Side-chain swaps in a minibinder against an HTH domain protein

The target is a DNA binding HTH domain-containing protein from Alphaproteobacteria.

Target sequence: MEHWKEKLKKVRENKPPSPATLSQLVEAYLESNKEHLLCLNGLYELIVQGTERPLIELVLKKTRYNQSKAAVILGLNRNTLKKKMIALNLSKVRKKSD

Starting binder sequence: SPLTYEEAKEIIKEATEEAKKEAKKEIKEVIKKEGKKGKKKIKKILKKVMEASGKAFEAVVANILENQ

Predicted structure:
Amino acid sequence: MEHWKEKLKKVRENKPPSPATLSQLVEAYLESNKEHLLCLNGLYELIVQGTERPLIELVLKKTRYNQSKAAVILGLNRNTLKKKMIALNLSKVRKKSD
Amino acid sequence: SPLTYEEAKEIIKEATEEAKKEAKKEIKEVIKKEGKKGKKKIKKILKKVMEASGKAFEAVVANILENQ
């Protein structure tokens, strides 16, 4: 009898649930679309843009839209960050009165 | 609060299943009208499912990042 499966279930029930990871989110996306995955195109761009937009926007927000600081945090040079912001429609300056 | 894996999985699954229901209606019409000649249109319809699921994916990524 495989008691280890019940032990793992018990440990899982006694721990608070962990936040999702990016790998798990990609896995969840691929699983939901598995029936037609081979018939699709644009998957690379969809996953990359779906990750990059919220990441870059968050870092911009936290640096009060200081592109130099944001580029350092993201590990990108300024020109690369600027190109990504244009492609992702994130080039607008946040208003101060917020 | 940040989404768990099970919550994020359900959000993506629900968005995908909803888009699939609409796609099935469209695909049935294409097959009925054009038969095998409708392959290009069917791929376009399936791409809409991928895109709808992708919006759900982006939303859950945003949630995870905002709660860091």

All structures and outcomes described here are computed predictions that no measurement has verified.

1. Should Met50Pro make the binder hold the target less well than the starting sequence does? No, predicted binding is about the same. In the binder's second helix, proline keeps methionine's backbone hydrogen bond to target Tyr29 and its contact with Leu40. It no longer reaches target Leu46, but binder Val49 now meets target His36, which may compensate. The starting design remains the parent sequence, the best so far and the base for the next step.

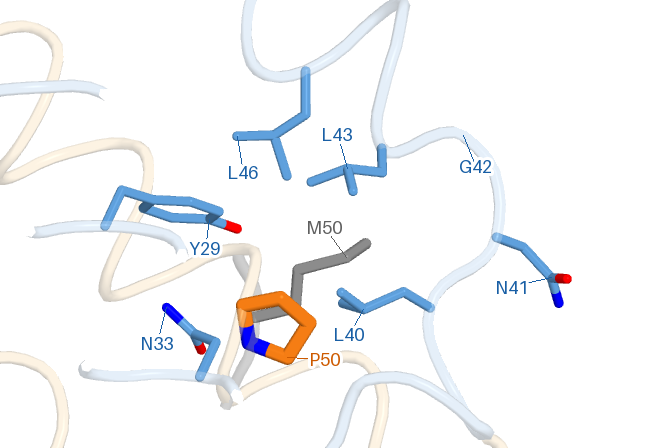
Met50Pro, with the old side chain gray, the new one orange and target residues, including Tyr29, Leu40 and Leu46, blue. Each close-up shows one of several predicted models, with close polar atoms joined by dashes; the text goes by what most predictions agree on, which may be fewer bonds.

2. Should I expect Ile64Tyr to boost binding? Yes, a boost is predicted. Near the end of the second helix, isoleucine rests against target Ala20, whereas tyrosine lies across Thr21, Leu22 and Leu25. Binder Val61 also trades target Leu25 for Thr51. The broad aromatic ring probably covers this largely nonpolar patch more fully, and the swap joins the parent sequence.

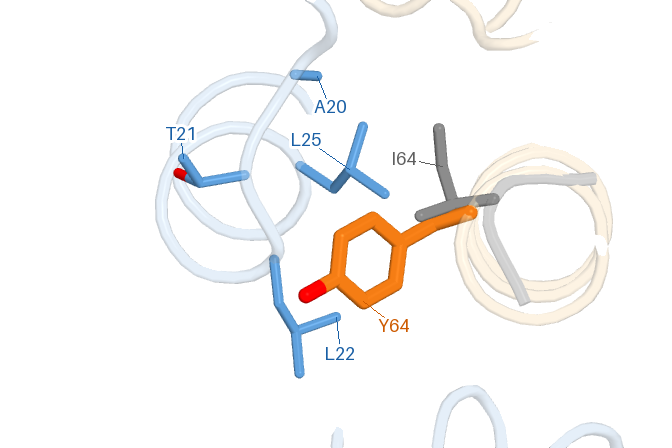
Ile64Tyr beside target Ala20, Thr21, Leu22 and Leu25.

3. Does Ile12Val + Glu58Asp improve recognition of the target? No, predicted recognition is far worse, and the pair is dropped. In the parent sequence, Ile12 of the first helix sits against target Ala28 and Tyr29, while Glu58 of the second touches target Gly50 and forms a salt bridge with Arg53. Each swap removes one carbon, so lost reach is a plausible cause, but the variant has no reliable placement on the target to show this.

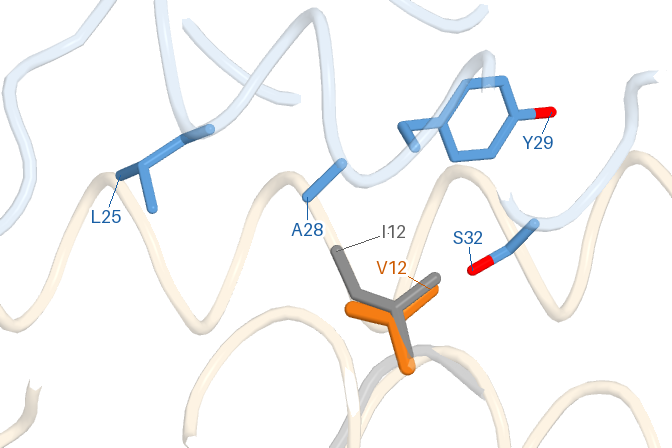
Ile12Val laid onto the earlier pose, near target Leu25, Ala28, Tyr29 and Ser32.

4. If I introduce Thr16Ala + Glu66Asp, does binding go down? Yes, it is predicted to drop, so neither swap is kept. Binder Thr16 only grazes target Ser32 and Asn33, and alanine grazes just Ser32. At binder position 66, either acid brushes target Leu58. Such faint contacts do not explain the decline.

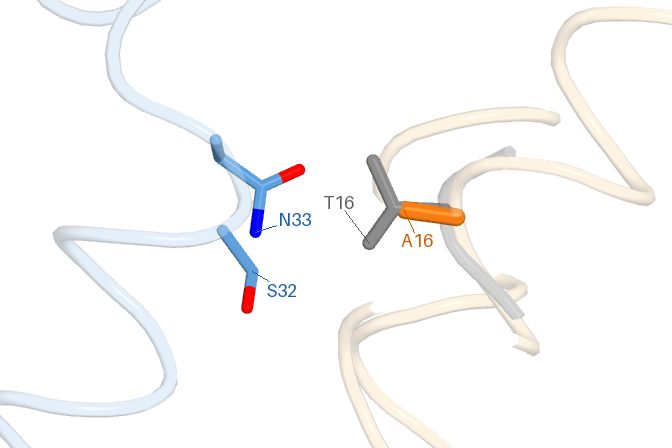
Thr16Ala beside target Ser32 and Asn33.

5. Would one anticipate weaker binding from Phe57Trp + Leu65Ala? Yes, much weaker binding is predicted, and the parent sequence stands. Binder Phe57 nestles among target Leu25, Val26, Tyr29, Ile47 and Gly50, and binder Leu65 covers target Pro54 and Leu55. The variant cannot be positioned with confidence. Tryptophan may crowd the first site, or alanine may leave the second exposed, but their effects cannot be separated.

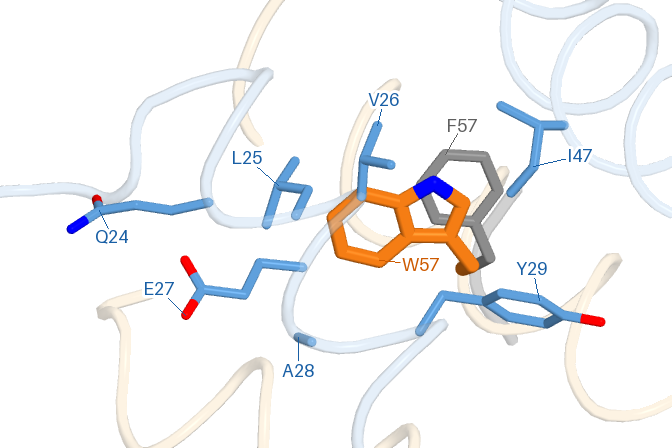
Phe57Trp laid onto the earlier pose, among target Leu25, Val26, Tyr29 and Ile47.

6. Should Glu51Leu + Gly54Gln bind worse than the parent sequence? No, it is expected to bind better, and both second-helix swaps carry forward. Binder Gly54 scarcely meets target Tyr29, whereas glutamine lies against target Leu46 and hydrogen bonds to its backbone. Binder position 51 has no lasting contact before or after, and binder Lys9 loses target Ala28. Glutamine's reach and amide group offer the likelier explanation, though neither swap is tested alone.

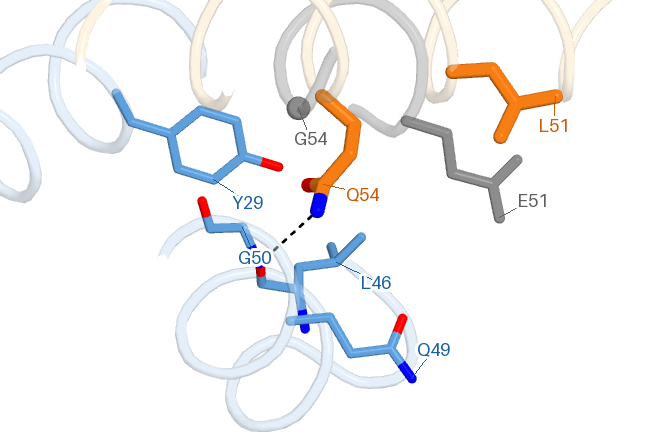
Glu51Leu + Gly54Gln with target Tyr29, Leu46, Gln49 and Gly50.

7. Should I expect a boost from Met50Pro in this new parent sequence? No, expect little change in modelled binding. Proline again keeps target Leu40 and gives up Leu46, here gaining a backbone hydrogen bond to Tyr29. In the first helix, Thr16 gains a hydrogen bond to target Ser32, while binder Tyr5 loses target Glu27 and Ala28. Gains and losses seem to cancel, and methionine stays.

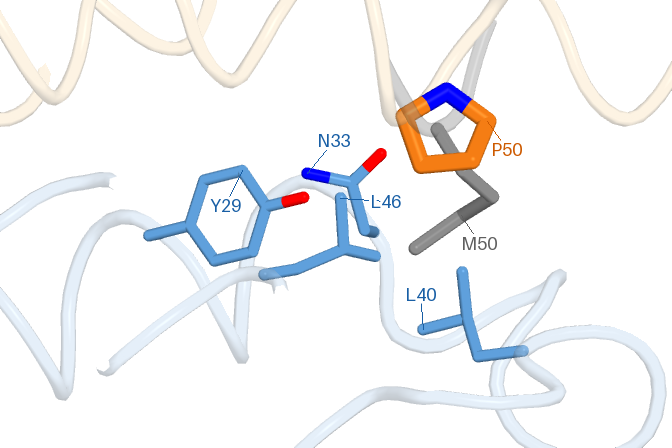
Met50Pro near target Tyr29, Asn33, Leu40 and Leu46, with the old binder laid onto the new pose.

8. Does Ile12Val + Ser53His confer better recognition? No, predicted recognition worsens greatly, and both swaps are discarded. Binder Ser53 hydrogen bonds to target Asn33, and histidine bonds to and presses against both Asn33 and Tyr29. However, valine loses isoleucine's contact with target Ala28, and binder Phe57 loses target Leu25. The lost nonpolar packing may outweigh the added polar contact, with either swap potentially responsible.

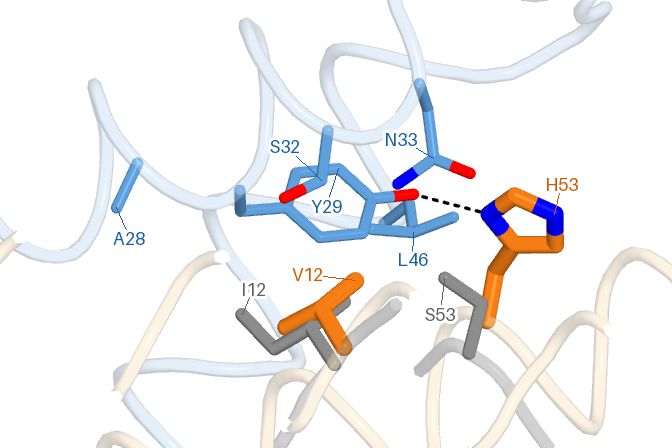
Ile12Val + Ser53His with target Ala28, Tyr29, Ser32 and Asn33.

9. So if I introduce Tyr5Leu + Glu58Ile, does binding fall? Yes, it falls steeply in the prediction, and the pair is set aside. Tyr5, early in the binder's first helix, spans target Gln24, Glu27 and Ala28, while binder Glu58 pairs with target Arg53. Leucine lacks the broad ring and isoleucine cannot form a salt bridge. Either loss could matter, but no dependable bound arrangement emerges to inspect.

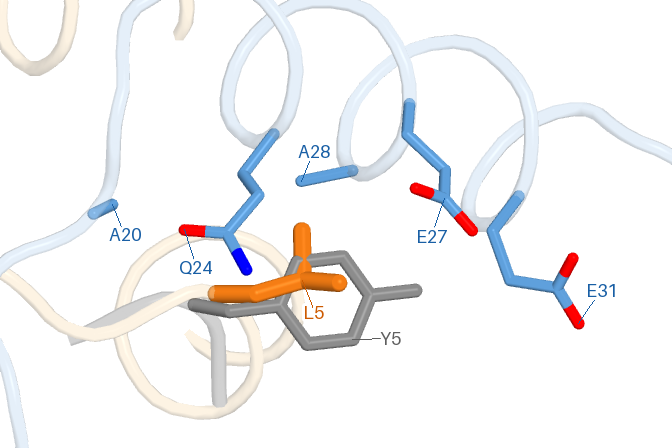
Tyr5Leu laid onto the earlier pose, near target Gln24, Glu27 and Ala28.

10. Would one anticipate Leu65Val binding less well than the parent sequence? No, comparable binding is anticipated. Leucine contacts target Pro54 and Leu55, and valine contacts Leu55 and Leu58. This end of the second helix apparently tolerates a smaller hydrophobic side chain, but with no clear gain, leucine is retained.

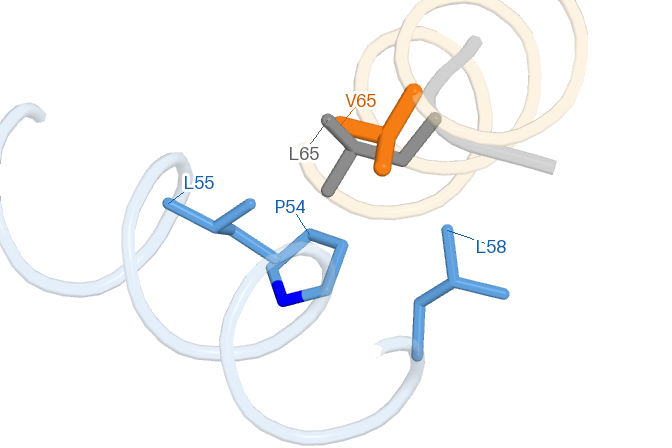
Leu65Val beside target Pro54, Leu55 and Leu58.

11. May I ask whether Phe57Tyr + Val61Ala should bind worse? Yes, far worse by prediction, so the parent sequence is unchanged. Binder Phe57 occupies the hydrophobic site around target Val26 and Ile47, and binder Val61 meets target Leu22, Thr51 and Pro54. Burying a hydroxyl could be costly, and alanine could leave a gap. Both ideas remain conjecture because the variant's position on the target is uncertain.

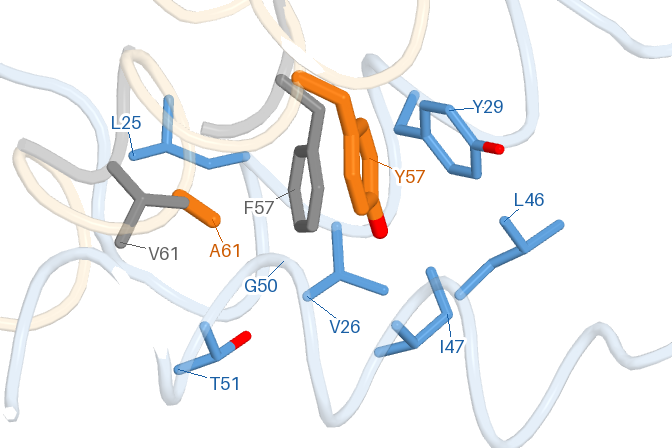
Phe57Tyr + Val61Ala laid onto the earlier pose, with target Leu25, Val26, Tyr29, Ile47 and Thr51.

12. Should I expect Tyr5Ile + Ala62Met to strengthen binding? No, a large decline is predicted, and neither swap is adopted. On the second helix, methionine settles against target Pro54 and Glu57, where alanine only skims Pro54. Isoleucine keeps tyrosine's contact with target Gln24 but loses Glu27 and Ala28, and binder Lys9 and Ile12 both let go of target Ser32. A loosened first helix may cost more than methionine adds, although methionine could itself be harmful.

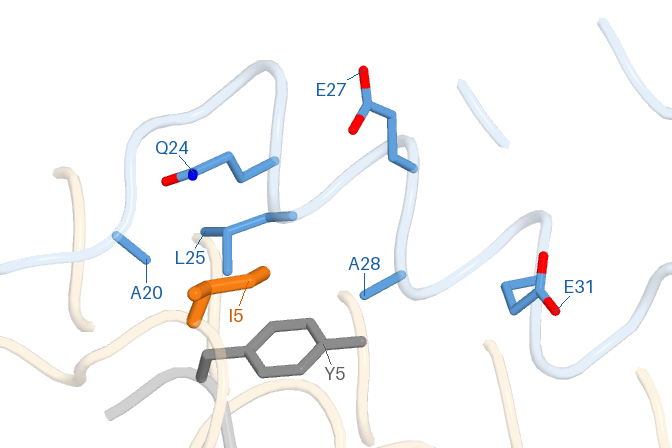
Tyr5Ile near target Ala20, Gln24, Glu27, Ala28 and Glu31.

13. Does Lys13Asp improve recognition of the target? Yes, modelled recognition improves. Lysine, in the first helix, hardly reaches target Ser32, but aspartate hydrogen bonds to it, and binder Thr16 now does too. Binder Met50 gains a backbone hydrogen bond to target Tyr29, while binder Lys9 and Ile12 lose their contacts with target Ser32. The short carboxylate seems well placed to accept a hydrogen bond from the serine, and Asp13 enters the parent sequence.

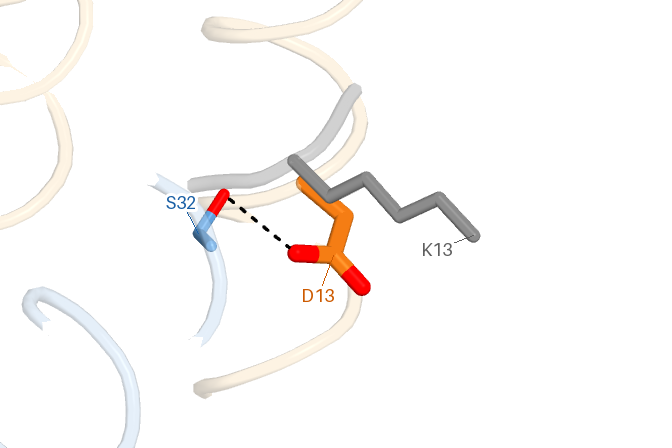
Lys13Asp beside target Ser32.

14. If I introduce Tyr5Ile alone, does binding go down? Yes, predicted binding drops, and tyrosine stays. Tyrosine lies against target Gln24 and Ala28, whereas isoleucine touches Ala20 and Gln24. Binder Lys9 also loses target Ala28 and Glu31. Together with step 12, this suggests that the longer aromatic side chain helps seat the first helix along the target.

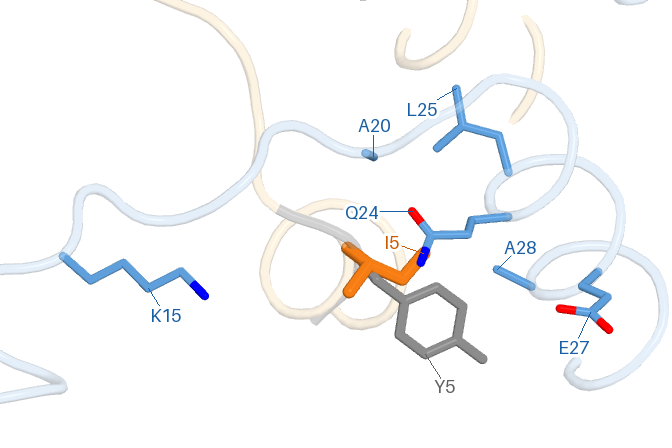
Tyr5Ile with target Ala20, Gln24, Glu27 and Ala28.

15. Would one anticipate weaker binding from Lys20Asp + Met50Pro? No, better binding is predicted, and both swaps carry forward. Lys20 of the first helix forms a salt bridge with target Glu35 and leans on His36, while aspartate merely brushes His36. Proline keeps the backbone hydrogen bond to target Tyr29 and the contacts with Asn33 and Leu40, exchanging packing against Tyr29 and Leu46 for His36. These contacts do not readily explain the gain. Proline alone is neutral in earlier parent sequences, but Lys20Asp is never isolated, so the credit belongs to the pair.

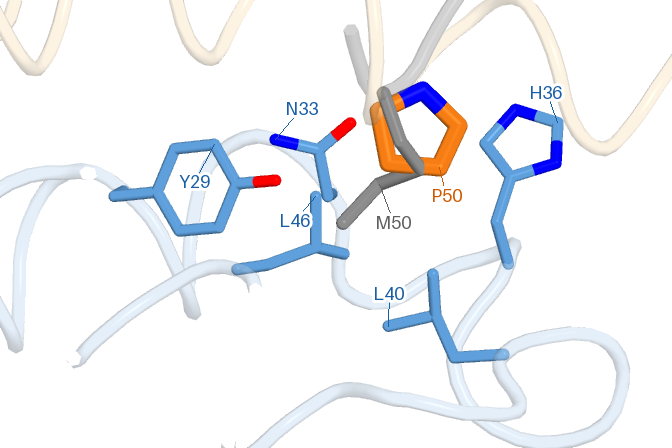
Met50Pro among target Tyr29, Asn33, His36, Leu40 and Leu46.

16. Should Glu58Trp bind worse than the parent sequence? Yes, it is predicted to be far worse, and glutamate is retained. Glutamate fits against target Gly50 and Arg53 and pairs with the arginine's positive charge. Tryptophan is bulky and neutral, and it yields no trustworthy model of the complex. The aspartate and isoleucine variants fare similarly, albeit alongside other swaps, which suggests that both charge and length matter here.

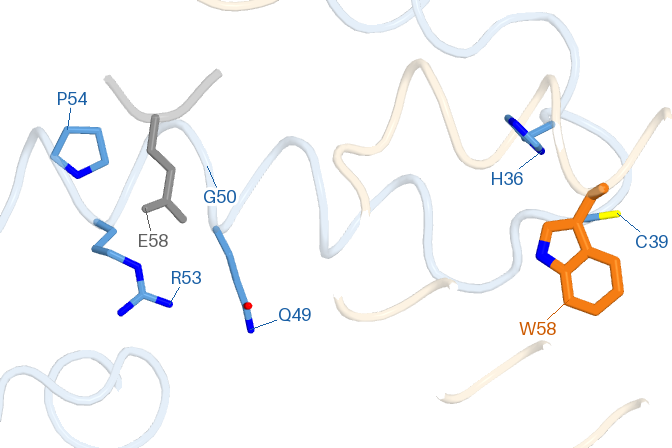
Glu58Trp laid onto the earlier pose, near target Gln49, Gly50, Arg53 and Pro54.

17. Should I expect Val49Thr to boost binding? No, computed binding holds about steady, so valine remains. Both side chains rest on target His36 from the second helix, though binder Pro50 loses target Asn33 in the variant. Threonine has nearly the shape of valine, and shape may count for more than polarity at this spot.

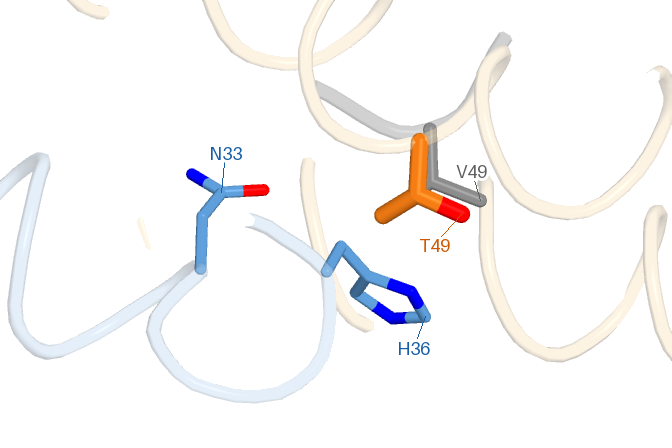
Val49Thr beside target Asn33 and His36.

18. Does Gln54Asp confer improved recognition? No, predicted recognition is much poorer, and glutamine stays. Its packing against target Leu46 and its hydrogen bond to that residue's backbone both vanish, and aspartate finds no stable partner. The binder shifts, and its Phe57 loses target Thr51. Aspartate is shorter and has no amide to donate a hydrogen bond, which probably leaves it unable to do glutamine's job.

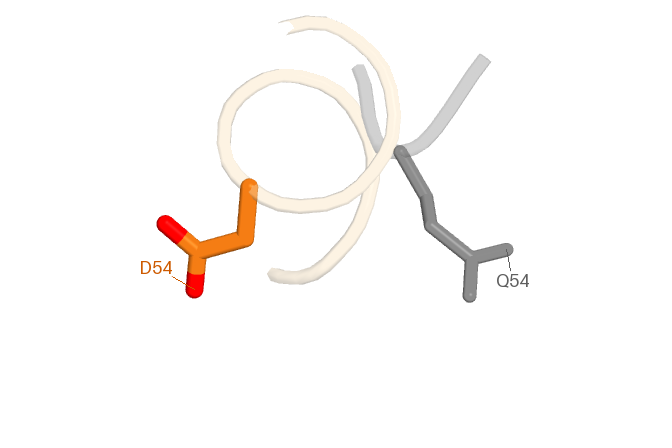
Gln54Asp with the old binder laid onto the new pose and no target residue near enough to draw.

19. So if I introduce Ile12Met, does binding go down? Yes, it is predicted to drop, and the swap is not kept. Methionine preserves isoleucine's contacts with target Ala28 and Tyr29 and adds a backbone hydrogen bond to Ser32. Binder Phe57 gains target Ile47, but binder Pro50 loses target Asn33 and His36. The contacts give no clear cause, though the stiffer, branched isoleucine may fit better.

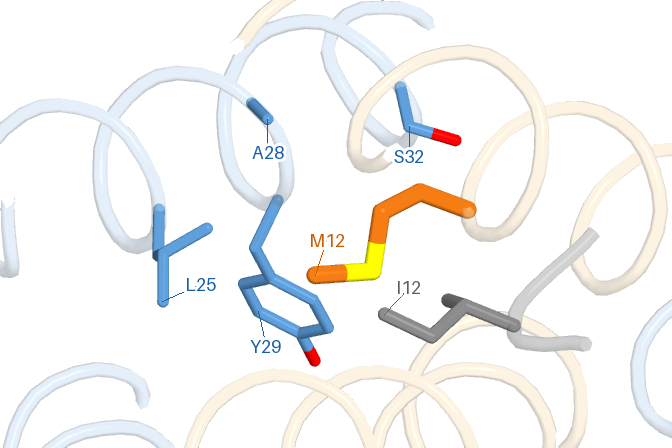
Ile12Met near target Leu25, Ala28, Tyr29 and Ser32.

The best design overall comes from step 15 and is predicted to bind far better than the start, with a confidently modelled interface. It carries Lys13Asp + Lys20Asp + Met50Pro + Glu51Leu + Gly54Gln + Ile64Tyr.

Final binder sequence: SPLTYEEAKEIIDEATEEADKEAKKEIKEVIKKEGKKGKKKIKKILKKVPLASQKAFEAVVANYLENQ

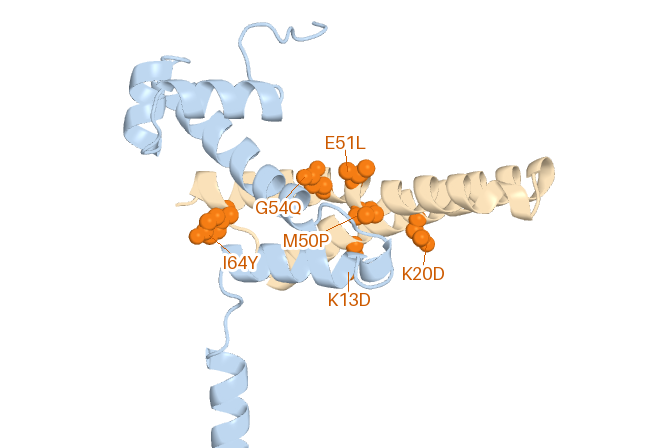
The whole final complex, with the target pale blue, the binder pale orange and side chains that differ from the start as orange spheres.

What does this target want from a binder? The predictions favor a hydrophobic face on the second helix, with Phe57 against target Leu25, Val26 and Tyr29, and binder Val60, Val61 and an aromatic Tyr64 covering the surface around target Leu22 and Leu25. Leucine or valine serves at binder position 65. Beside this face, they favor polar side chains with suitable reach: glutamine at 54 for the backbone of target Leu46, and glutamate at 58 for target Arg53. Binder Ser53 adds a hydrogen bond to target Asn33.

On the first helix, the predictions favor tyrosine at 5 and isoleucine at 12 around target Ala28, with aspartate at 13 and threonine at 16 bonding to target Ser32. The binder's opening loop adds a backbone hydrogen bond from Leu3 to target Ala20, which no swap tests. Binder positions 49 and 50 are more forgiving, and Asp20 and Leu51 are supported only as members of pairs.

The predictions argue most directly against isoleucine at binder position 5, methionine at 12, aspartate at 54 and tryptophan at 58. Paired swaps also caution against enlarging Phe57 or Ser53 and against shortening Ile12, Glu58 or Val61. Extra contacts alone are a poor guide, since several variants gain some, lose established ones and are predicted to bind less well.